# Minibinder variants against GroES

The target was the co-chaperonin GroES from Bacilli.

Target sequence: MLKPLGNRVIIEKKEQEQAAKSGIVLTDSAKEKSNEGVIIAVGQGRLLDNGTQVAPQVSEGDTIVFQQYAGTEVKRGAQTYLILNEEDILAIIE

Starting binder: SLRERRFARFVMRFIREQAGELRAAVRAGKASPRDQRRALNRMAIRIRRFQMEHGLRVSEEVARLFERVARRFLSPEVAREVMAWYRRLVMGQ

Computed backbone of the complex, before any changes:
């Protein structure tokens, strides 16, 4: 299992499954959701100079909107994950 | 196989236990809509981890139970989103 360091999070993007289901070119609605995802892992938080850890504002299972083109893609088997810094997260979808 | 059936029962028990905990939190006024969506997504993440740890996969029976739980707590629209994600994450479709 990937474990993010510091204030990083790992997400699974939502649009990838729409492409796989269709087997055909993505629709405009799929493109509109390219910057949404679900958090599957959260780092322990930012470590301050005095040794204090500041916990992230998000948790596993949160659905988020993130900054377009942010993050680093990581492929493990058939799964593709995106590693973001907390600062790349724009909003939590309720 | 017998191992697959035992694994499915283990996962379904997990889902029921988590649903019970969530229901208690909702009844106590301690689970917002965000908390409820998060809880369902966390169940899916944990089920995927169980599959990886045991080298087994769950079946449609487990997906139907998860969906019933999701629809109990979530709006129809959110439940559909959570189920689409569950099927991608857990069932590989």

All structures and binding effects described here were computed rather than measured.

## Helix 2 and the target around Asp62

The first trial combined R34K and R37L. Binder Arg34 had formed a salt bridge with target Asp62, hydrogen-bonded to the Gln57 backbone and rested against Ile92 and Glu94. Binder Arg37 had lain against target Thr63 and bonded to the Glu94 backbone. The pair was predicted to be strongly affinity-reducing. No reliable binding geometry emerged, and neither mutation could be blamed individually.

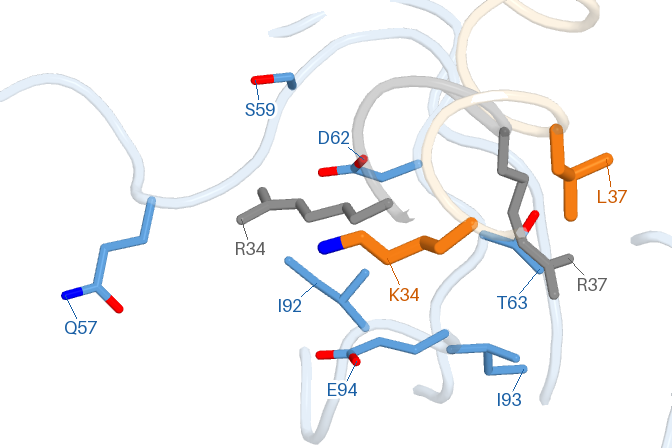
R34K and R37L near target Gln57, Asp62, Thr63 and Glu94, with old side chains gray, new ones orange and target residues blue. Dashes in these pictures mark polar contacts in a single prediction; the description keeps to bonds found in a majority of the models.

N41S shortened an asparagine that contacted target Val38 and hydrogen-bonded to Thr63 and the Gly61 backbone. This variant showed a loss in computed affinity. Serine still touched Gly61 but was probably too short for those hydrogen bonds, and binder Arg37 and Arg88 also lost contacts.

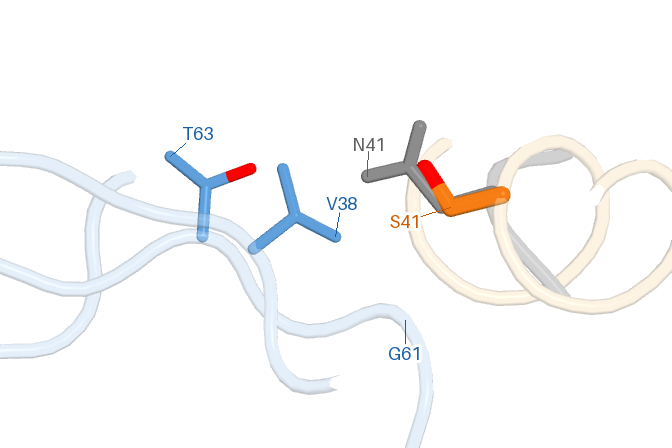
N41S beside target Val38, Gly61 and Thr63.

R38H replaced an arginine that lay along target Glu60 and Gly61 and paired with Asp62. The complex was predicted to be far looser than with the starting binder. The variant could not be placed with confidence; histidine, shorter and mostly uncharged, was presumably a poor partner for the carboxylate.

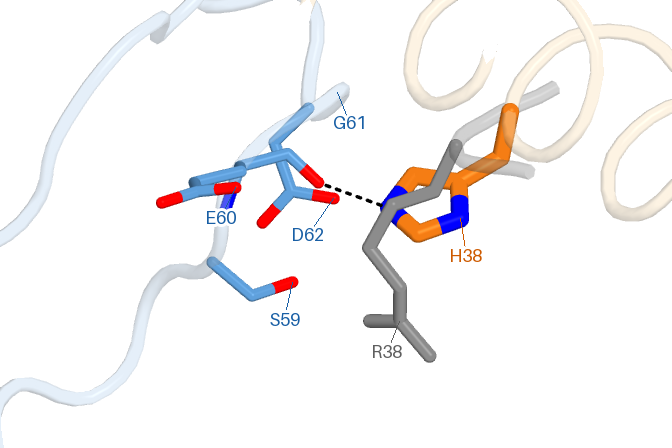
R38H beside target Glu60, Gly61 and Asp62.

## Helices 2 and 4 across the target's strands

W85M, in helix 4, exchanged a tryptophan that covered target Val38 and Ile40 and hydrogen-bonded to Glu12. Its predicted affinity exceeded that of the starting binder, and it became the working design. Methionine only grazed Glu12 and Val38, but binder Met52 now met target Met1, and the backbone of binder Arg88 bonded to target Gln79. Binder Arg34, Arg37 and Arg88 lost hydrogen bonds to the target backbone. Removing the bulky ring may have let the helices settle differently.

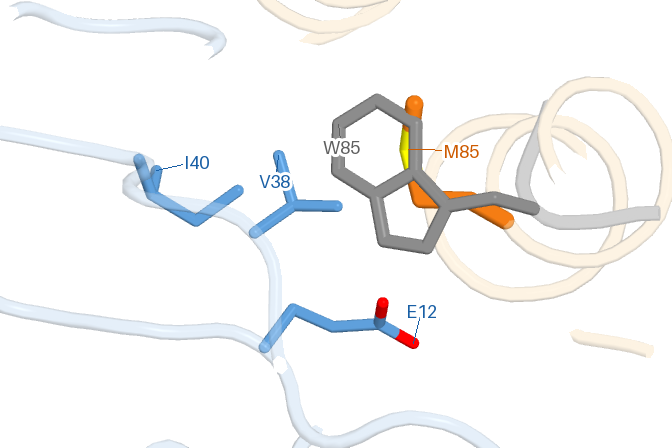
W85M beside target Glu12, Val38 and Ile40.

R37L was next tried alone, at an arginine that now only brushed target Gly61, Thr63, Ile93 and Glu94. The prediction marked it as affinity-reducing. Leucine kept these glancing contacts except the one with Glu94, suggesting that positive charge was useful near the target's acidic C-terminus.

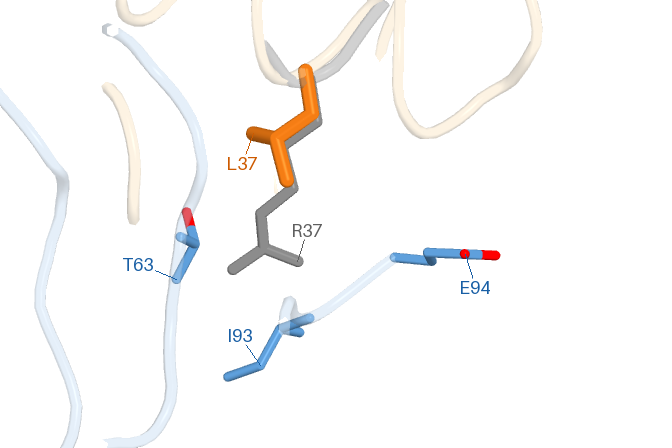
R37L beside target Thr63, Ile93 and Glu94.

R49N changed an arginine that leaned on target Met1 and formed a salt bridge with Glu60. The variant showed essentially no change in computed affinity and was not kept. Asparagine hardly reached Met1, but a new hydrogen bond from binder Arg48 to target Tyr81 may have compensated.

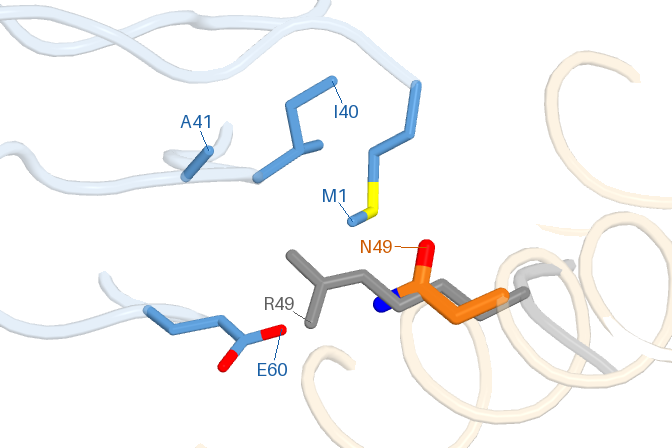
R49N beside target Met1, Ile40 and Glu60.

N41L and R49L together put leucines in place of the asparagine bonded to target Gly61 and Thr63 and the arginine paired with Glu60. The modelled complex was far looser than with the working design, and had no dependable arrangement. Given the earlier single mutations, I suspected position 41, where leucine offered no side-chain hydrogen bonds, though the trial did not isolate it.

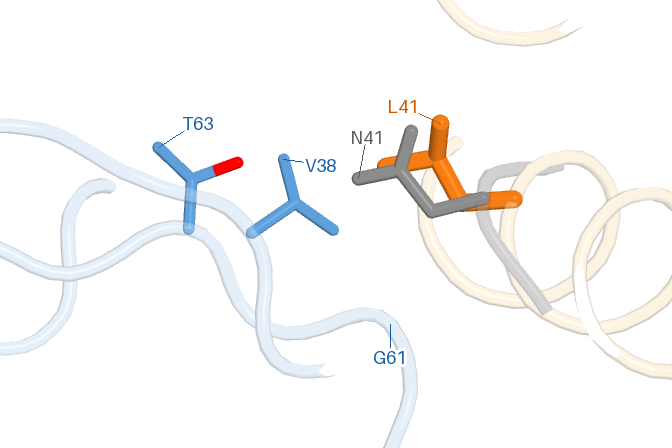
N41L beside target Val38, Gly61 and Thr63.

I45Q came with R88K. Binder Ile45 had sat against target Ile40, while binder Arg88 had formed salt bridges with target Glu12 and Glu15 and a backbone hydrogen bond to Gln79. Predicted affinity trailed that of the working design by a wide margin. Without a trustworthy structure, either a polar group on a hydrophobic patch or lysine's shorter reach remained a plausible cause.

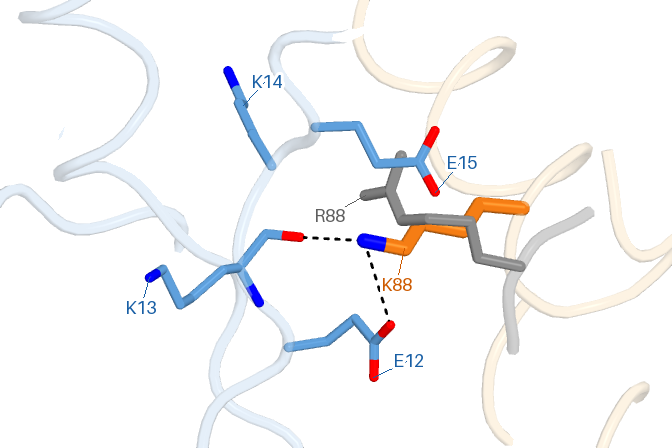
R88K beside target Glu12, Lys14 and Glu15.

R38I placed a branched hydrocarbon where arginine had touched target Gly61 and paired with Asp62. It was computed to be affinity-reducing. Isoleucine retained the Gly61 contact, but the salt bridge vanished, as did the bond from binder Asn41 to target Thr63. A new bond from binder Arg42 to the target's Glu60 backbone apparently did not make up the difference.

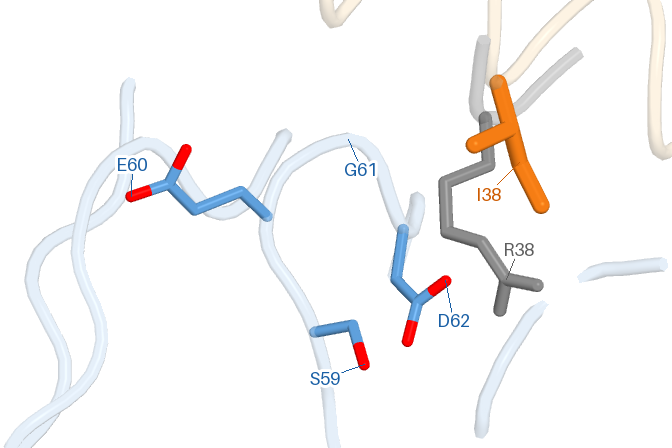
R38I beside target Glu60, Gly61 and Asp62.

## The binder's tail and the middle of helix 2

G92Y added a ring at a loop glycine that lightly touched target Gln79. Modelled against the target, the variant gave about the same affinity and was set aside. Tyrosine merely skimmed Ala78 and Gln79, probably burying too little surface to matter.

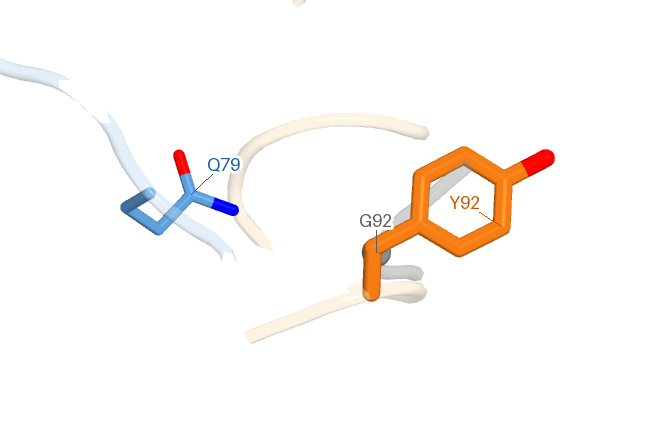
G92Y beside target Gln79.

I45H altered the isoleucine resting on target Ile40. The resulting complex was expected to be much looser than with the working design. Its geometry was uncertain, but a polar ring seemed ill suited to this aliphatic contact.

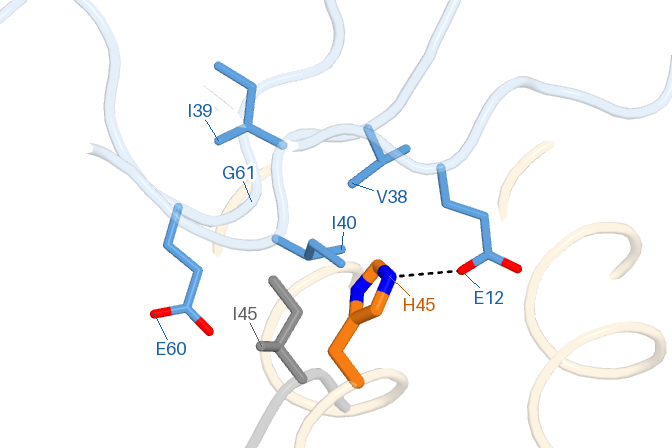
I45H beside target Val38, Ile39 and Ile40.

R38M again replaced the arginine at target Gly61 and Asp62. Its computed affinity fell short of the working design's. Methionine kept the Gly61 contact, and binder Arg42 again bonded to the target's Glu60 backbone. Since even a long, flexible substitute lost ground, the missing charge was the likeliest thread linking it to histidine and isoleucine.

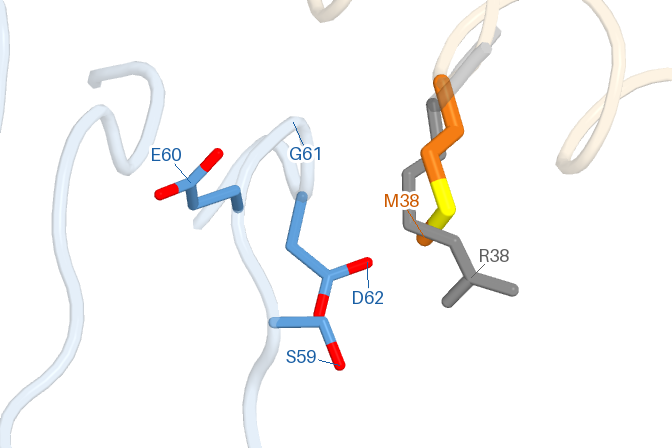
R38M beside target Glu60, Gly61 and Asp62.

## Around target Tyr81 and Lys14

R48H was paired with E81K. Binder Arg48 had no stable partner, whereas binder Glu81 formed a salt bridge with target Lys14. The pair was predicted to be affinity-enhancing, and both mutations entered the working design. His48 nestled against target Gln79 and hydrogen-bonded to Tyr81, Lys81 made faint contact with target Glu32 and Glu36, and binder Leu89 met target Glu12. Either the histidine's fit or the lysine's charge near acidic residues could have helped.

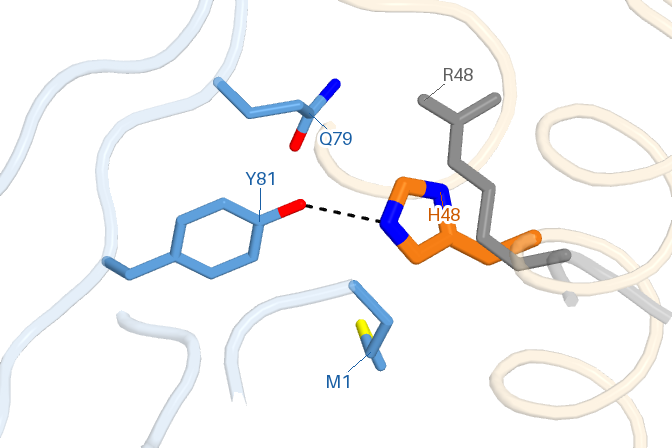
R48H beside target Met1, Gln79 and Tyr81.

R34K and R88Y followed. Binder Arg34 had been paired with target Asp62 and Glu94, and binder Arg88 with target Glu12 and Glu32. The variant showed a large loss in predicted affinity. Lys34 still touched Glu94, and Tyr88 preserved the packing against target Glu12 and Lys14 and the backbone bond to Gln79, but the salt bridges at both positions were gone. Some of that lost pairing probably mattered, though the trial could not say where.

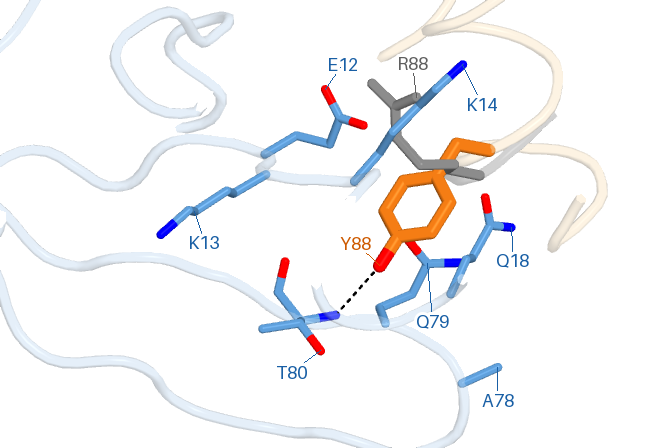
R88Y beside target Glu12, Lys14 and Gln79.

## Along the face of helix 2

I45F enlarged a side chain then touching target Ile40 and Glu60. The complex was predicted to be far looser than with the working design. Phenylalanine spread across target Val38, Ile39 and Ile40, but binder Arg49 lost its bonds to Glu60 and the Ile40 backbone, and binder Met52 left target Met1. The ring probably wedged that end of the helix away, so size seemed to matter as well as hydrophobicity.

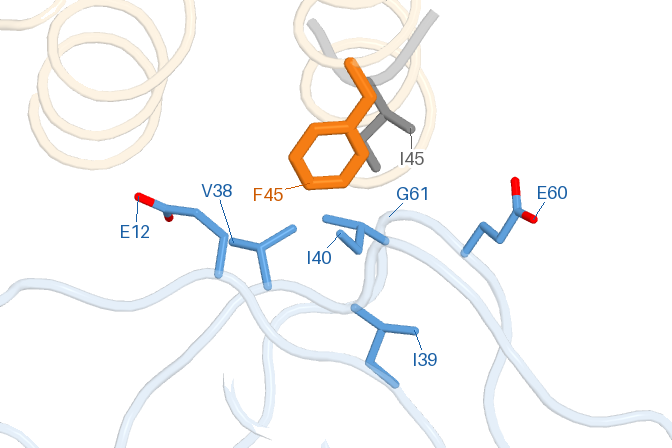
I45F beside target Val38, Ile39, Ile40 and Glu60.

R34G removed the side chain paired with target Asp62 and Glu94. Its computed affinity exceeded that of the working design, and it was carried forward. Glycine scarcely touched Glu94 and nothing was gained elsewhere, so the contacts did not explain the improvement. These salt bridges were apparently dispensable, making R88Y the stronger suspect in the R34K and R88Y pair, although lysine at 34 was never tested alone.

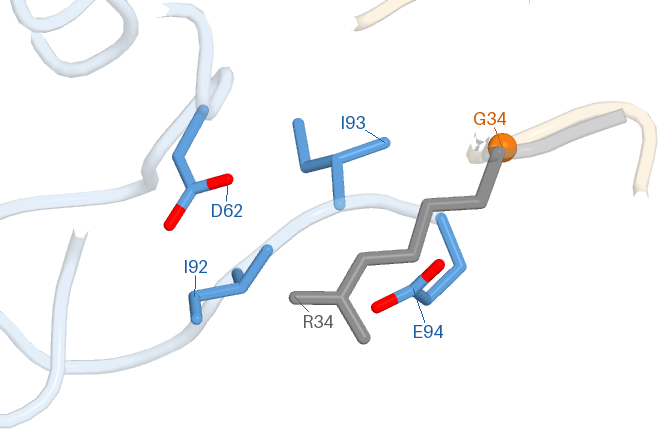
R34G beside target Asp62, Ile92 and Glu94.

N41Y replaced the asparagine that lay against target Val38 and bonded to Gly61 and Thr63. The prediction classed it as affinity-reducing. Tyrosine touched Val38 and Gly61 without the hydrogen bonds. Binder Arg37 shifted from target Thr63 to the Ile93 and Glu94 backbone, and binder His48 lost target Gln79 and Tyr81. As with serine, losing the amide's bonds was a likely cause, here perhaps compounded by bulk.

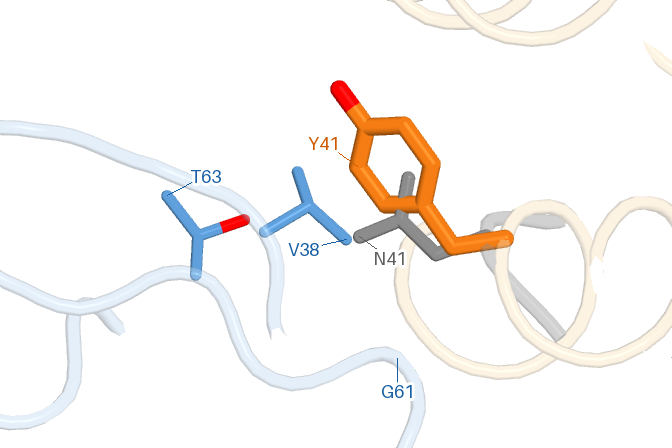
N41Y beside target Val38, Gly61 and Thr63.

## What GroES wants from a binder

The best design carried R34G, R48H, E81K and W85M. It ranked far above the start in predicted binding, with a confidently modelled interface.

Final binder: SLRERRFARFVMRFIREQAGELRAAVRAGKASPGDQRRALNRMAIRIHRFQMEHGLRVSEEVARLFERVARRFLSPEVARKVMAMYRRLVMGQ

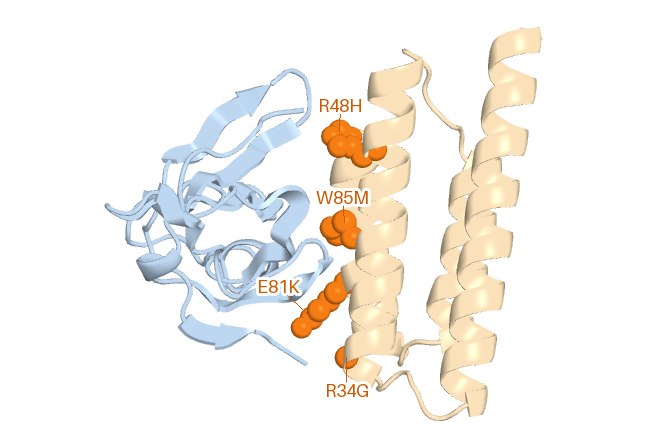
The final complex, with the target pale blue, the binder pale orange and side chains that differ from the start as orange spheres.

The predictions favored an interface built on binder helix 2: positively charged Arg38 for target Asp62, the Asn41 amide for target Gly61 and Thr63, compact, aliphatic Ile45 for target Ile40, and Arg37 near the target's C-terminus. On helix 4 they preferred methionine to tryptophan at 85, over target Val38, and probably arginine at 88, facing target Glu12, though that position was changed only in pairs. Binder His48, at target Gln79 and Tyr81, was favored together with binder Lys81.

They disfavored neutral replacements at 37 and 38, loss of the amide at 41, and rings or polar groups at 45. Binder positions 49 and 92 tolerated asparagine and tyrosine respectively, and 34 did better as glycine, so a salt bridge in the model was not by itself a reason to keep a residue.